Antibody variants against bacterial dodecin flavoprotein

Target, dodecin flavoprotein (its residues carry no prefix): MSHHTYKIIELVGSSPIGTDDAIKSAIAKASLTVKHLEWFEVVETRGHIVDGAVAHFQVTLKVGFRIED

Starting antibody Fv (heavy chain H: and light chain L:, each numbered sequentially): VH: EVQLVQSGAEVKKPGSSVKVSCKASGGIFKNYSFSWVRQAPGQGLEWMGAIMVLFNILNYAQKFQGRVTITADESTSTAYMELSSLRSEDTAVYYCARSRLGGEALEYWGQGTLVTVSS VL: NFMLTQPHSVSESPGKTVTISCTRSSGSIEDVYVQWYQQRPGSAPTTVIYEDDKRPSGVPDRFSGSIDSSSNSASLTISGLKTEDEADYYCQSYDSVEDAWVFGGGTKLTVL

Co-folded model of the target and the binder:
């Protein structure tokens, strides 16, 4: 059995379009600065409401990556 | 085959604007990022800005902020870079380059577009 | 923001090995990926190394990349030099503070 150690970073994605868009864009931006991203976990979804409508979606996620040996 | 075909050379006067096009083939256009990189005669490469097409996320180099506008048209699979308030030091070859979303590598490059700014 | 410093020029004989350095002035070079581009005269750049040490399809294995964290530098090594390797070489990395791609100043490789 392999011994793997992972780091986790916490991100907040924001999108006026939807939660999927907020997640995907946050991961794309994080990939520019963090090597070897492997998985994510949604912690919570929130939204900003203006005049009875959702103005934007906010998703807090944890993103895991493997530490190189 | 991946190809990035840019618009032809342009000669411009100081104070005017130029808009360079970059028509992309190969893959699904919206799944990529497009960067604009320029190279003045005898000089190195200078990154100007980029667009993540799917998300419409724009990043501009601080030096060009306020003068550069990068857009993309999914219906024609074409990225654009417009540089305004042209000066003689803007004379350069302007390249478009494609990367994967979230990828740092500029994997494919256009042929370059010479823009000459002279009075 | 930071600078990537490369030697202005290097030269070496056919069949020999050359190493081109790329030193990052601030922030850790190992925190983000480094790419290397080759530009022959009159041509657009092409990628020879991405993600520190990976080669795109079609790039010969005599091209290799490495990272030295202790000197905060990246290196492009070209073994078995051929005259076709004569070109300008640029390193590139990402500036997470400015959200910008940063190129090194470029190195002219002459194969004599």
């Amino acid at each position: 059995m392999s011994h793997h150690t992972y780091k986790i970073i916490e991100l907040v994605g924001s999108s006026p379009i939807g939660t999927d868009d907020a997640i995907k864009s946050a991961i794309a931006k994080a990939s520019l600065t963090v090597k070897h991203l492997e998985w994510f976990e949604v912690v919570e979804t929130r939204g900003h409401i203006v005049d009875g409508a959702v103005a934007h979606f906010q998703v807090t996620l944890k993103v895991g990556f493997r530490i190189e040996d | 085959e991946v190809q990035l075909v840019q618009s032809g050379a342009e000669v411009k006067k100081p104070g005017s604007s130029v808009k360079v096009s970059c028509k992309a083939s190969g893959g699904i256009f919206k799944n990529y990022s497009f960067s604009w990189v320029r190279q003045a005669p005898g000089q190195g490469l200078e990154w100007m800005g980029a667009i993540m097409v799917l998300f419409n996320i724009l990043n501009y180099a601080q030096k060009f902020q306020g003068r550069v506008t990068i857009t993309a048209d999914e219906s024609t699979s074409t990225a654009y870079m417009e540089l305004s308030s042209l000066r003689s030091e803007d004379t350069a070859v302007y390249y478009c380059a494609r990367s994967r979303l979230g990828g740092e590598a500029l994997e494919y490059w256009g042929q370059g577009t010479l823009v000459t700014v002279s009075s | 923001n930071f600078m990537l410093t490369q030697p202005h020029s290097v030269s070496e004989s056919p069949g020999k090995t050359v190493t081109i350095s790329c030193t990052r002035s601030s922030g850790s070079i190992e925190d983000v990926y480094v790419q290397w581009y080759q530009q022959r005269p009159g041509s657009a750049p092409t990628t020879v190394i991405y993600e520190d040490d990976k080669r795109p399809s079609g790039v010969p294995d005599r091209f290799s990349g490495s990272i030295d964290s202790s000197s905060n530098s990246a290196s492009l090594t070209i073994s078995g030099l051929k005259t076709e390797d004569e070109a300008d070489y640029y390193c590139q990395s990402y500036d997470s503070v400015e959200d910008a791609w940063v190129f090194g100043g470029g190195t002219k490789l002459t194969v004599l």

All structures and outcomes here come from computer prediction of the interface, and none from laboratory measurement.

1. Q: What happens on changing L: glutamate 30 to glycine and L: tyrosine 33 to tryptophan? A: The mutant scores below the start, which remains the working design. Originally, L:Glu30 makes a backbone hydrogen bond to target Lys35, and L:Tyr33 rests against the same loop residue. The mutant cannot be placed reliably on the target, so its contacts offer no explanation.

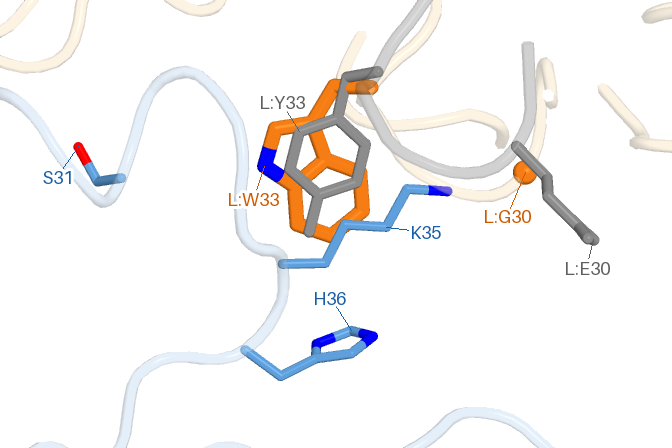
L: tyrosine 33 to tryptophan and L: glutamate 30 to glycine near target Ser31, Lys35 and His36, with old side chains gray, new ones orange and target residues blue. Here and below, any dashes link polar atoms that lie close in one sampled model; a bond that most other predictions lack is treated as absent in the text.

2. Q: What if L: tyrosine 33 to tryptophan comes with L: serine 96 to leucine? A: This pair is predicted to be harmful and is dropped. The original residues touch target Lys35 and Thr33, respectively. Leucine might crowd a spot that suits the small serine, but there is no dependable model of the complex to confirm that.

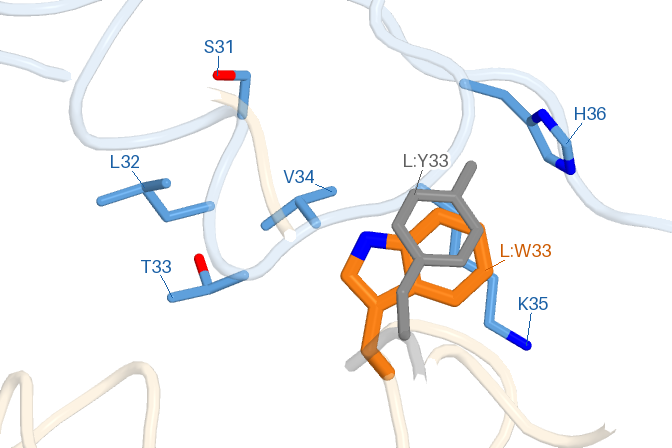
L: tyrosine 33 to tryptophan beside the target stretch from Ser31 to His36.

3. Q: How do H: phenylalanine 55 to tyrosine and L: aspartate 52 to glycine fare? A: The modelled interaction gets weaker, and neither is kept. H:Phe55 lies against target Lys24 and Ser25, while L:Asp52 forms a salt bridge with Lys35. Glycine cannot supply that charge pairing, a plausible cost, although the mutant's placement is uncertain.

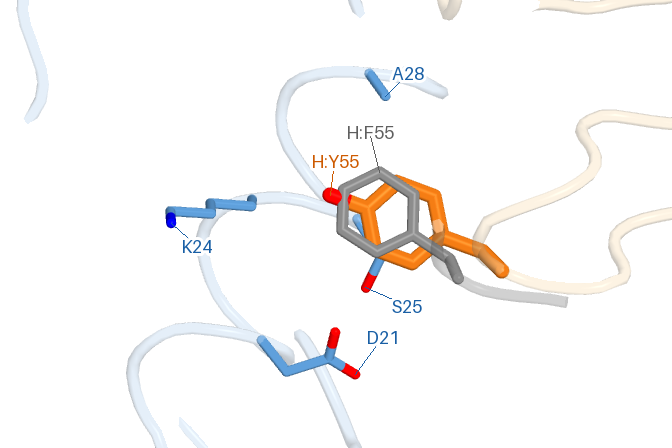
H: phenylalanine 55 to tyrosine, with target Asp21, Lys24, Ser25 and Ala28.

4. Q: What follows from H: glutamate 104 to threonine with L: tyrosine 33 to tryptophan? A: A large predicted gain makes this the working design. Where H:Glu104 only grazes target Ser31 and Leu32, H:Thr104 settles against Leu32. L:Trp33 keeps the Lys35 contact and also reaches His36. An uncharged, methyl-bearing side chain probably suits leucine better, and the larger ring can cover more of the loop. Since the same tryptophan appears in two losing mutants, it cannot take the credit alone.

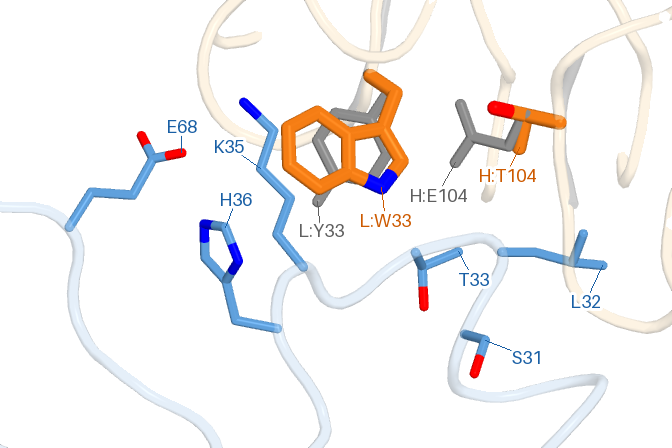
L: tyrosine 33 to tryptophan and H: glutamate 104 to threonine, with target residues including Leu32, Lys35 and His36.

5. Q: What is the effect of H: phenylalanine 55 to serine plus L: tryptophan 101 to phenylalanine? A: Predicted affinity decreases sharply, so mutant 4 stays. In the working design H:Phe55 spans target Asp21, Lys24 and Ser25, whereas serine offers just a hydrogen bond to Ser25. The smaller ring at L:101 loses Leu32, and H:Met52 comes away from Ala28 and Leu32. A new contact between H:Leu54 and Lys24 apparently cannot replace so much packing.

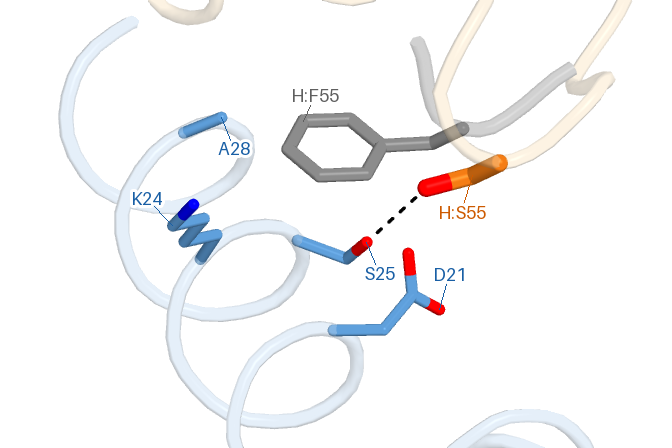
H: phenylalanine 55 to serine, with target Asp21, Lys24, Ser25 and Ala28.

6. Q: What about H: glycine 102 to tyrosine and H: glycine 103 to tyrosine? A: The result is a large predicted loss, and the glycines stay. Both lightly brush target Leu32, with H:Gly102 also near Ala28 and Ser31. No trustworthy arrangement emerges for the mutant. The rings may not fit beside the helix, or the antibody loop may need glycine's flexibility.

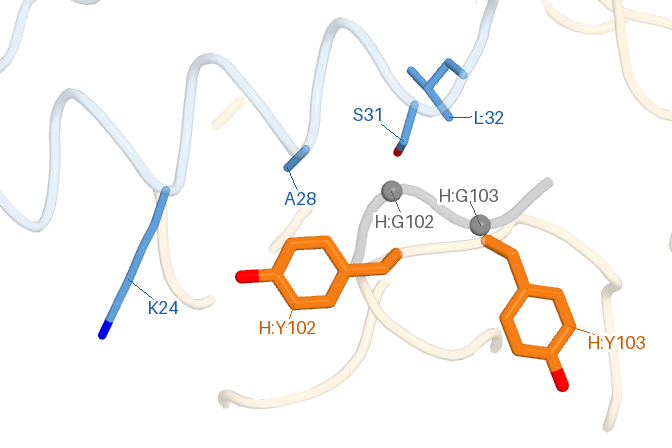
H: glycine 102 to tyrosine and H: glycine 103 to tyrosine, near target Lys24, Ala28, Ser31 and Leu32.

7. Q: How does the design respond to L: aspartate 31 to lysine and L: aspartate 52 to serine? A: It scores far below the working design and is set aside. L:Asp31 sits at the edge of target Thr33 and Lys35, and L:Asp52 pairs with Lys35 despite lying near the negative Glu68. The new geometry is unresolved, but removing acids and adding a positive charge near a lysine is probably unfavorable.

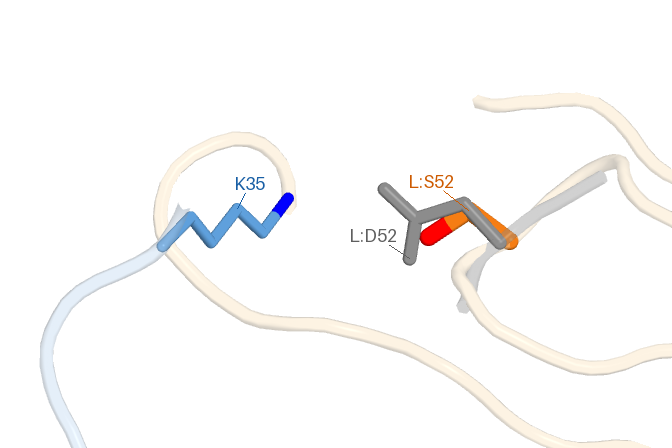
L: aspartate 52 to serine beside target Lys35, with the mutant overlaid on the earlier design's pose.

8. Q: What comes of H: methionine 52 to isoleucine with H: leucine 101 to isoleucine? A: The pair is predicted to be very harmful and is not adopted. H:Met52 nestles against target Ala28 and Leu32, while H:Leu101 just reaches Ala28. Isoleucine branches close to the backbone and may fit these sites poorly despite being hydrophobic, though the modelled complex is too uncertain to tell.

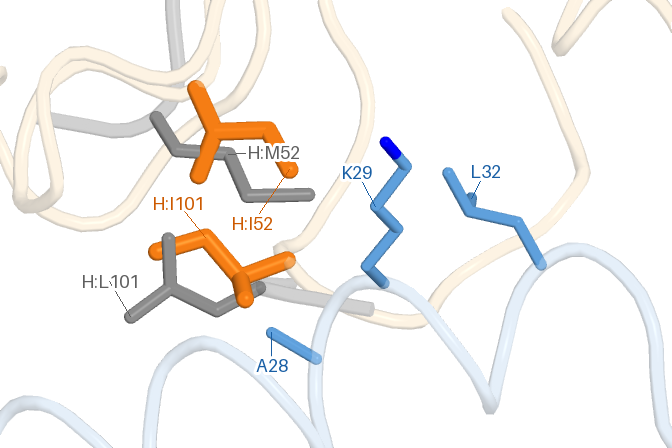
H: methionine 52 to isoleucine and H: leucine 101 to isoleucine, with target Ala28, Lys29 and Leu32.

9. Q: And H: phenylalanine 55 to arginine with L: glutamate 30 to aspartate? A: The modelled interaction gets much weaker, leaving mutant 4 in place. Arginine would put a positive charge where the phenyl ring meets target Lys24, which could be costly. Without a reliable structure, the fate of the backbone hydrogen bond from L:30 to Lys35 is unknown.

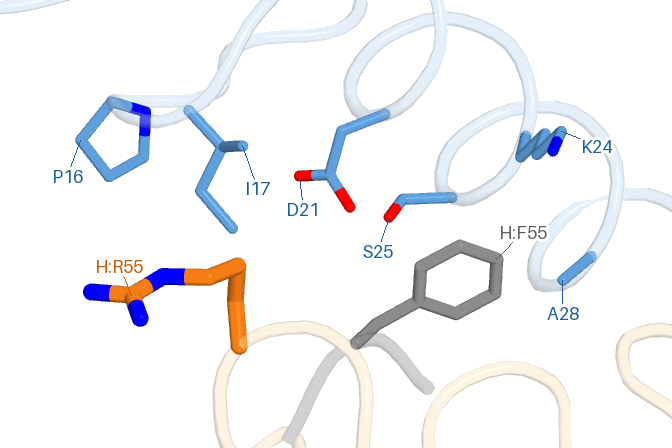
H: phenylalanine 55 to arginine, with target residues including Asp21, Lys24 and Ser25.

10. Q: What do H: phenylalanine 55 to leucine and H: isoleucine 57 to valine do? A: They bring a large predicted loss and are discarded. H:Leu55 holds target Ser25 but gives up Asp21 and Lys24, and H:Val57 loses isoleucine's faint touch on Ser25. Although H:Leu101 gains packing against Ala28, H:Met52 loses it, and L:Trp101 leaves Leu32. The smaller side chains seem to cover the helix less well.

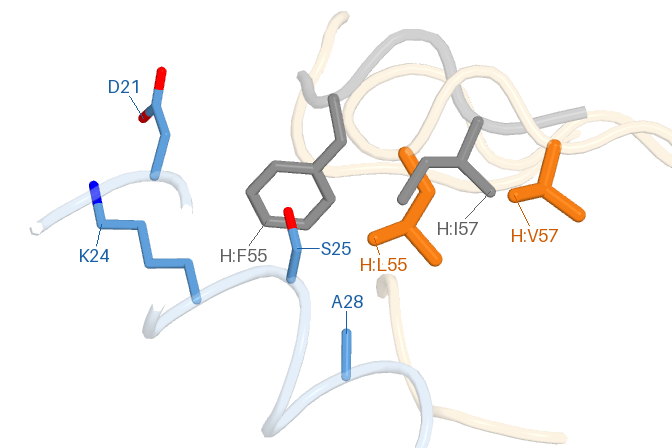
H: phenylalanine 55 to leucine and H: isoleucine 57 to valine, near target Asp21, Lys24, Ser25 and Ala28.

11. Q: How does H: isoleucine 57 to leucine combine with L: tyrosine 94 to leucine? A: Predicted affinity decreases, and the working design is unchanged. Either residue at H:57 only skims target Ser25. L:Tyr94 touches both Leu32 and Thr33, while leucine reaches only Leu32, making the missing tyrosine the likelier cause.

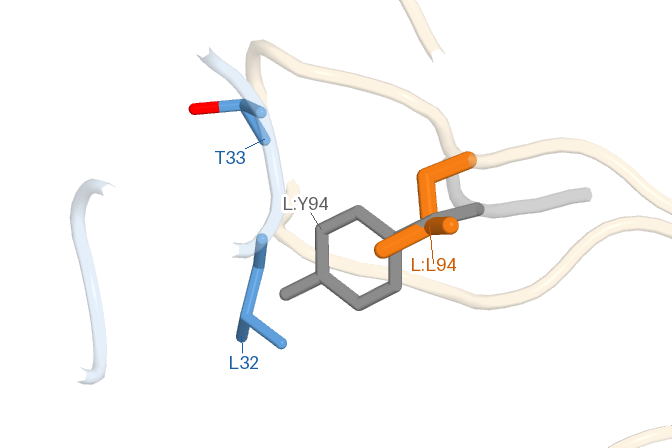
L: tyrosine 94 to leucine beside target Leu32 and Thr33.

12. Q: What happens with H: leucine 54 to alanine and L: tryptophan 101 to arginine? A: The pair is predicted to be helpful, and this mutant becomes the working design. H:54 stays in marginal contact with target Asp21, and L:Arg101 only grazes the Leu32 that tryptophan presses against. Elsewhere, H:Met52 and H:Ile57 gain packing against Lys29. The benefit may therefore be indirect, and it cannot be assigned to either substitution.

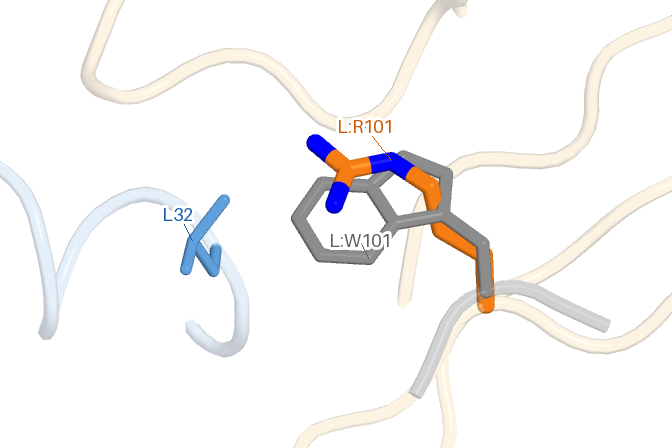
L: tryptophan 101 to arginine beside target Leu32.

13. Q: What results from L: glutamate 30 to lysine and L: aspartate 52 to glutamate? A: They are predicted to be harmless but bring no gain, so mutant 12 stays. Both the backbone hydrogen bond and the salt bridge to target Lys35 survive, presumably because the first needs no particular charge and the second still has an acid. L:52 remains near Glu68. Target Lys29 trades its packing with H:Met52 and H:Ile57 for a salt bridge with L:Asp99.

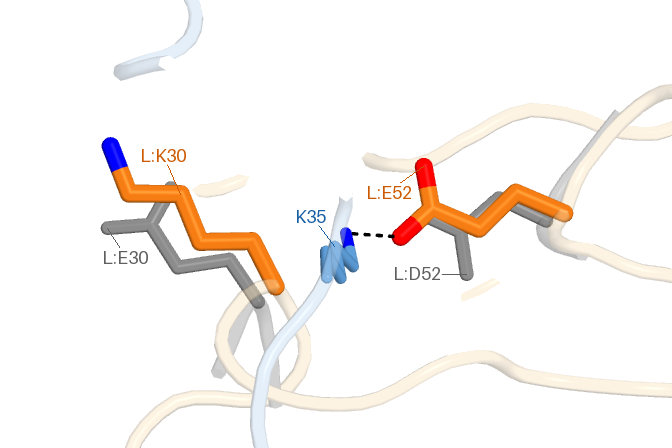
L: glutamate 30 to lysine and L: aspartate 52 to glutamate, with target Lys35.

14. Q: What if H: phenylalanine 55 to tyrosine accompanies H: isoleucine 57 to leucine? A: The mutant scores about level with the working design and is not carried forward. Tyrosine retains target Lys24 and Ser25 but not Asp21. H:Leu57 only brushes Ser25, and both it and H:Met52 lack the Lys29 packing. Set beside the serine, arginine and leucine mutants, this suggests that an aromatic ring is what matters at H:55.

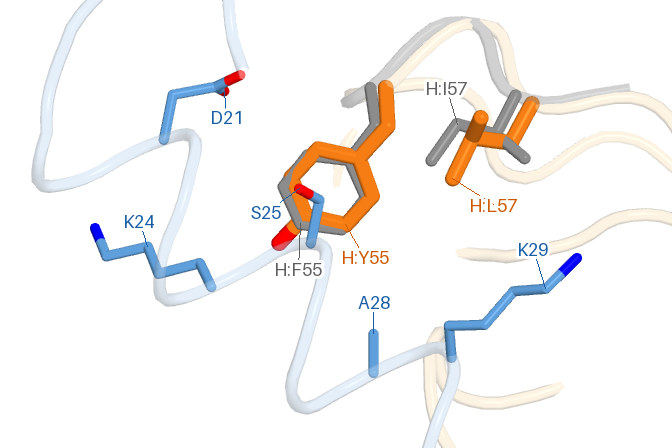
H: phenylalanine 55 to tyrosine and H: isoleucine 57 to leucine, with target Asp21, Lys24, Ser25, Ala28 and Lys29.

15. Q: How do H: glycine 102 to arginine and L: arginine 101 to serine fare? A: Predicted affinity decreases steeply, and both are rejected. The old residues make only glancing contacts, H:Gly102 with target Ala28, Ser31 and Leu32, and L:Arg101 with Leu32. The mutant finds no convincing position on the target. As in mutant 6, bulk at H:102 is a possible cause.

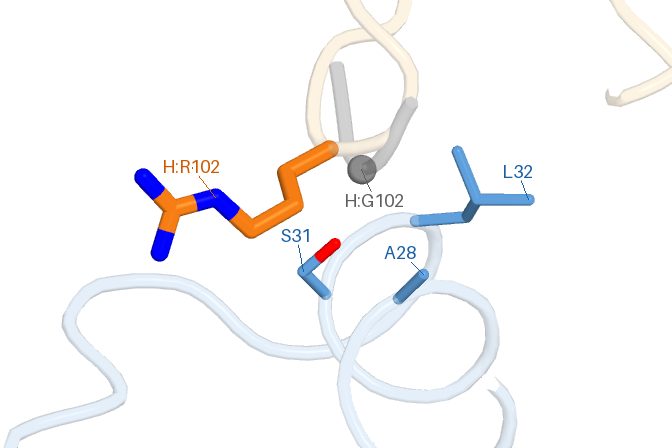
H: glycine 102 to arginine near target Ala28, Ser31 and Leu32.

16. Q: What is the effect of L: tyrosine 94 to phenylalanine with L: glutamate 98 to leucine? A: The modelled interaction gets weaker, so neither is kept. L:Phe94 holds target Leu32 but loses Thr33, and neither residue at L:98 makes a lasting contact. H:Phe55 gains Ala28 and L:Asp99 forms a salt bridge with Lys29, while H:Met52 and H:Ile57 lose Lys29 and H:Thr104 loses Leu32. Together with mutant 11, this hints that tyrosine's reach to Thr33 matters.

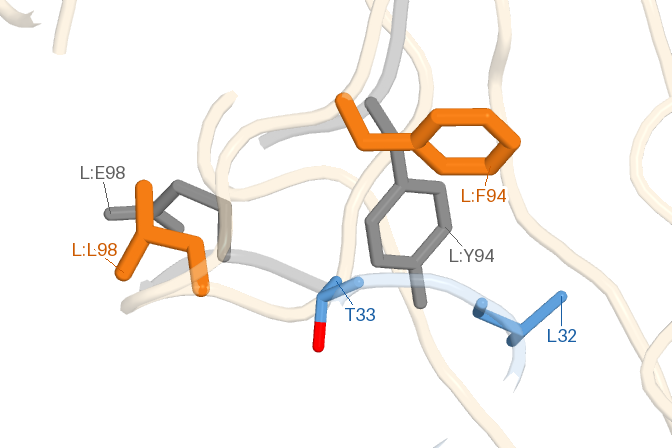
L: tyrosine 94 to phenylalanine and L: glutamate 98 to leucine, with target Leu32 and Thr33.

The best design overall is mutant 12, which carries H:Ala54, H:Thr104, L:Trp33 and L:Arg101. It scores far above the start, and its interface is predicted with moderate confidence.

Its sequence: VH: EVQLVQSGAEVKKPGSSVKVSCKASGGIFKNYSFSWVRQAPGQGLEWMGAIMVAFNILNYAQKFQGRVTITADESTSTAYMELSSLRSEDTAVYYCARSRLGGTALEYWGQGTLVTVSS VL: NFMLTQPHSVSESPGKTVTISCTRSSGSIEDVWVQWYQQRPGSAPTTVIYEDDKRPSGVPDRFSGSIDSSSNSASLTISGLKTEDEADYYCQSYDSVEDARVFGGGTKLTVL

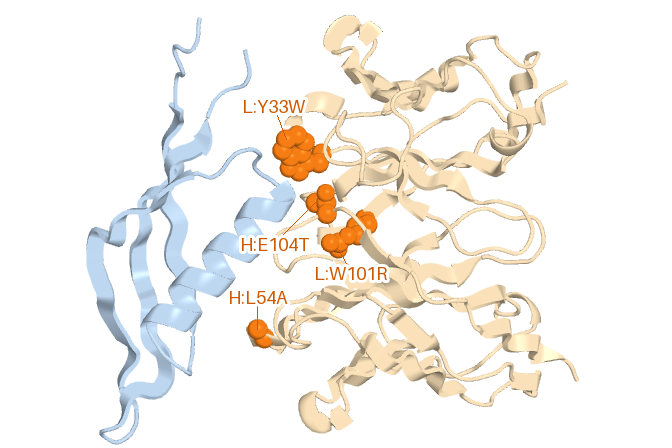
The whole final complex, with the target pale blue, the antibody pale orange and side chains that differ from the start as orange spheres.

What does this target want from a binder? Along its helix, the predictions favor aromatic and nonpolar packing: phenylalanine or tyrosine at H:55 over Lys24 and Ser25, methionine at H:52 across Ala28, Lys29 and Leu32, and threonine at H:104 against Leu32. They also favor tyrosine at L:94 over Leu32 and Thr33, with L:Val32 and L:Ser96 meeting Thr33 as well. At the adjoining loop, the preferred designs surround Lys35 with an acid at L:52, a backbone hydrogen bond from L:30 and a tryptophan at L:33 that extends to His36.

The predictions argue against bulky replacements for H:Gly102 and H:Gly103, nonaromatic residues at H:55, replacing L:Tyr94 and removing the charge at L:52. Because the substitutions all come in pairs, each of these preferences remains an inference.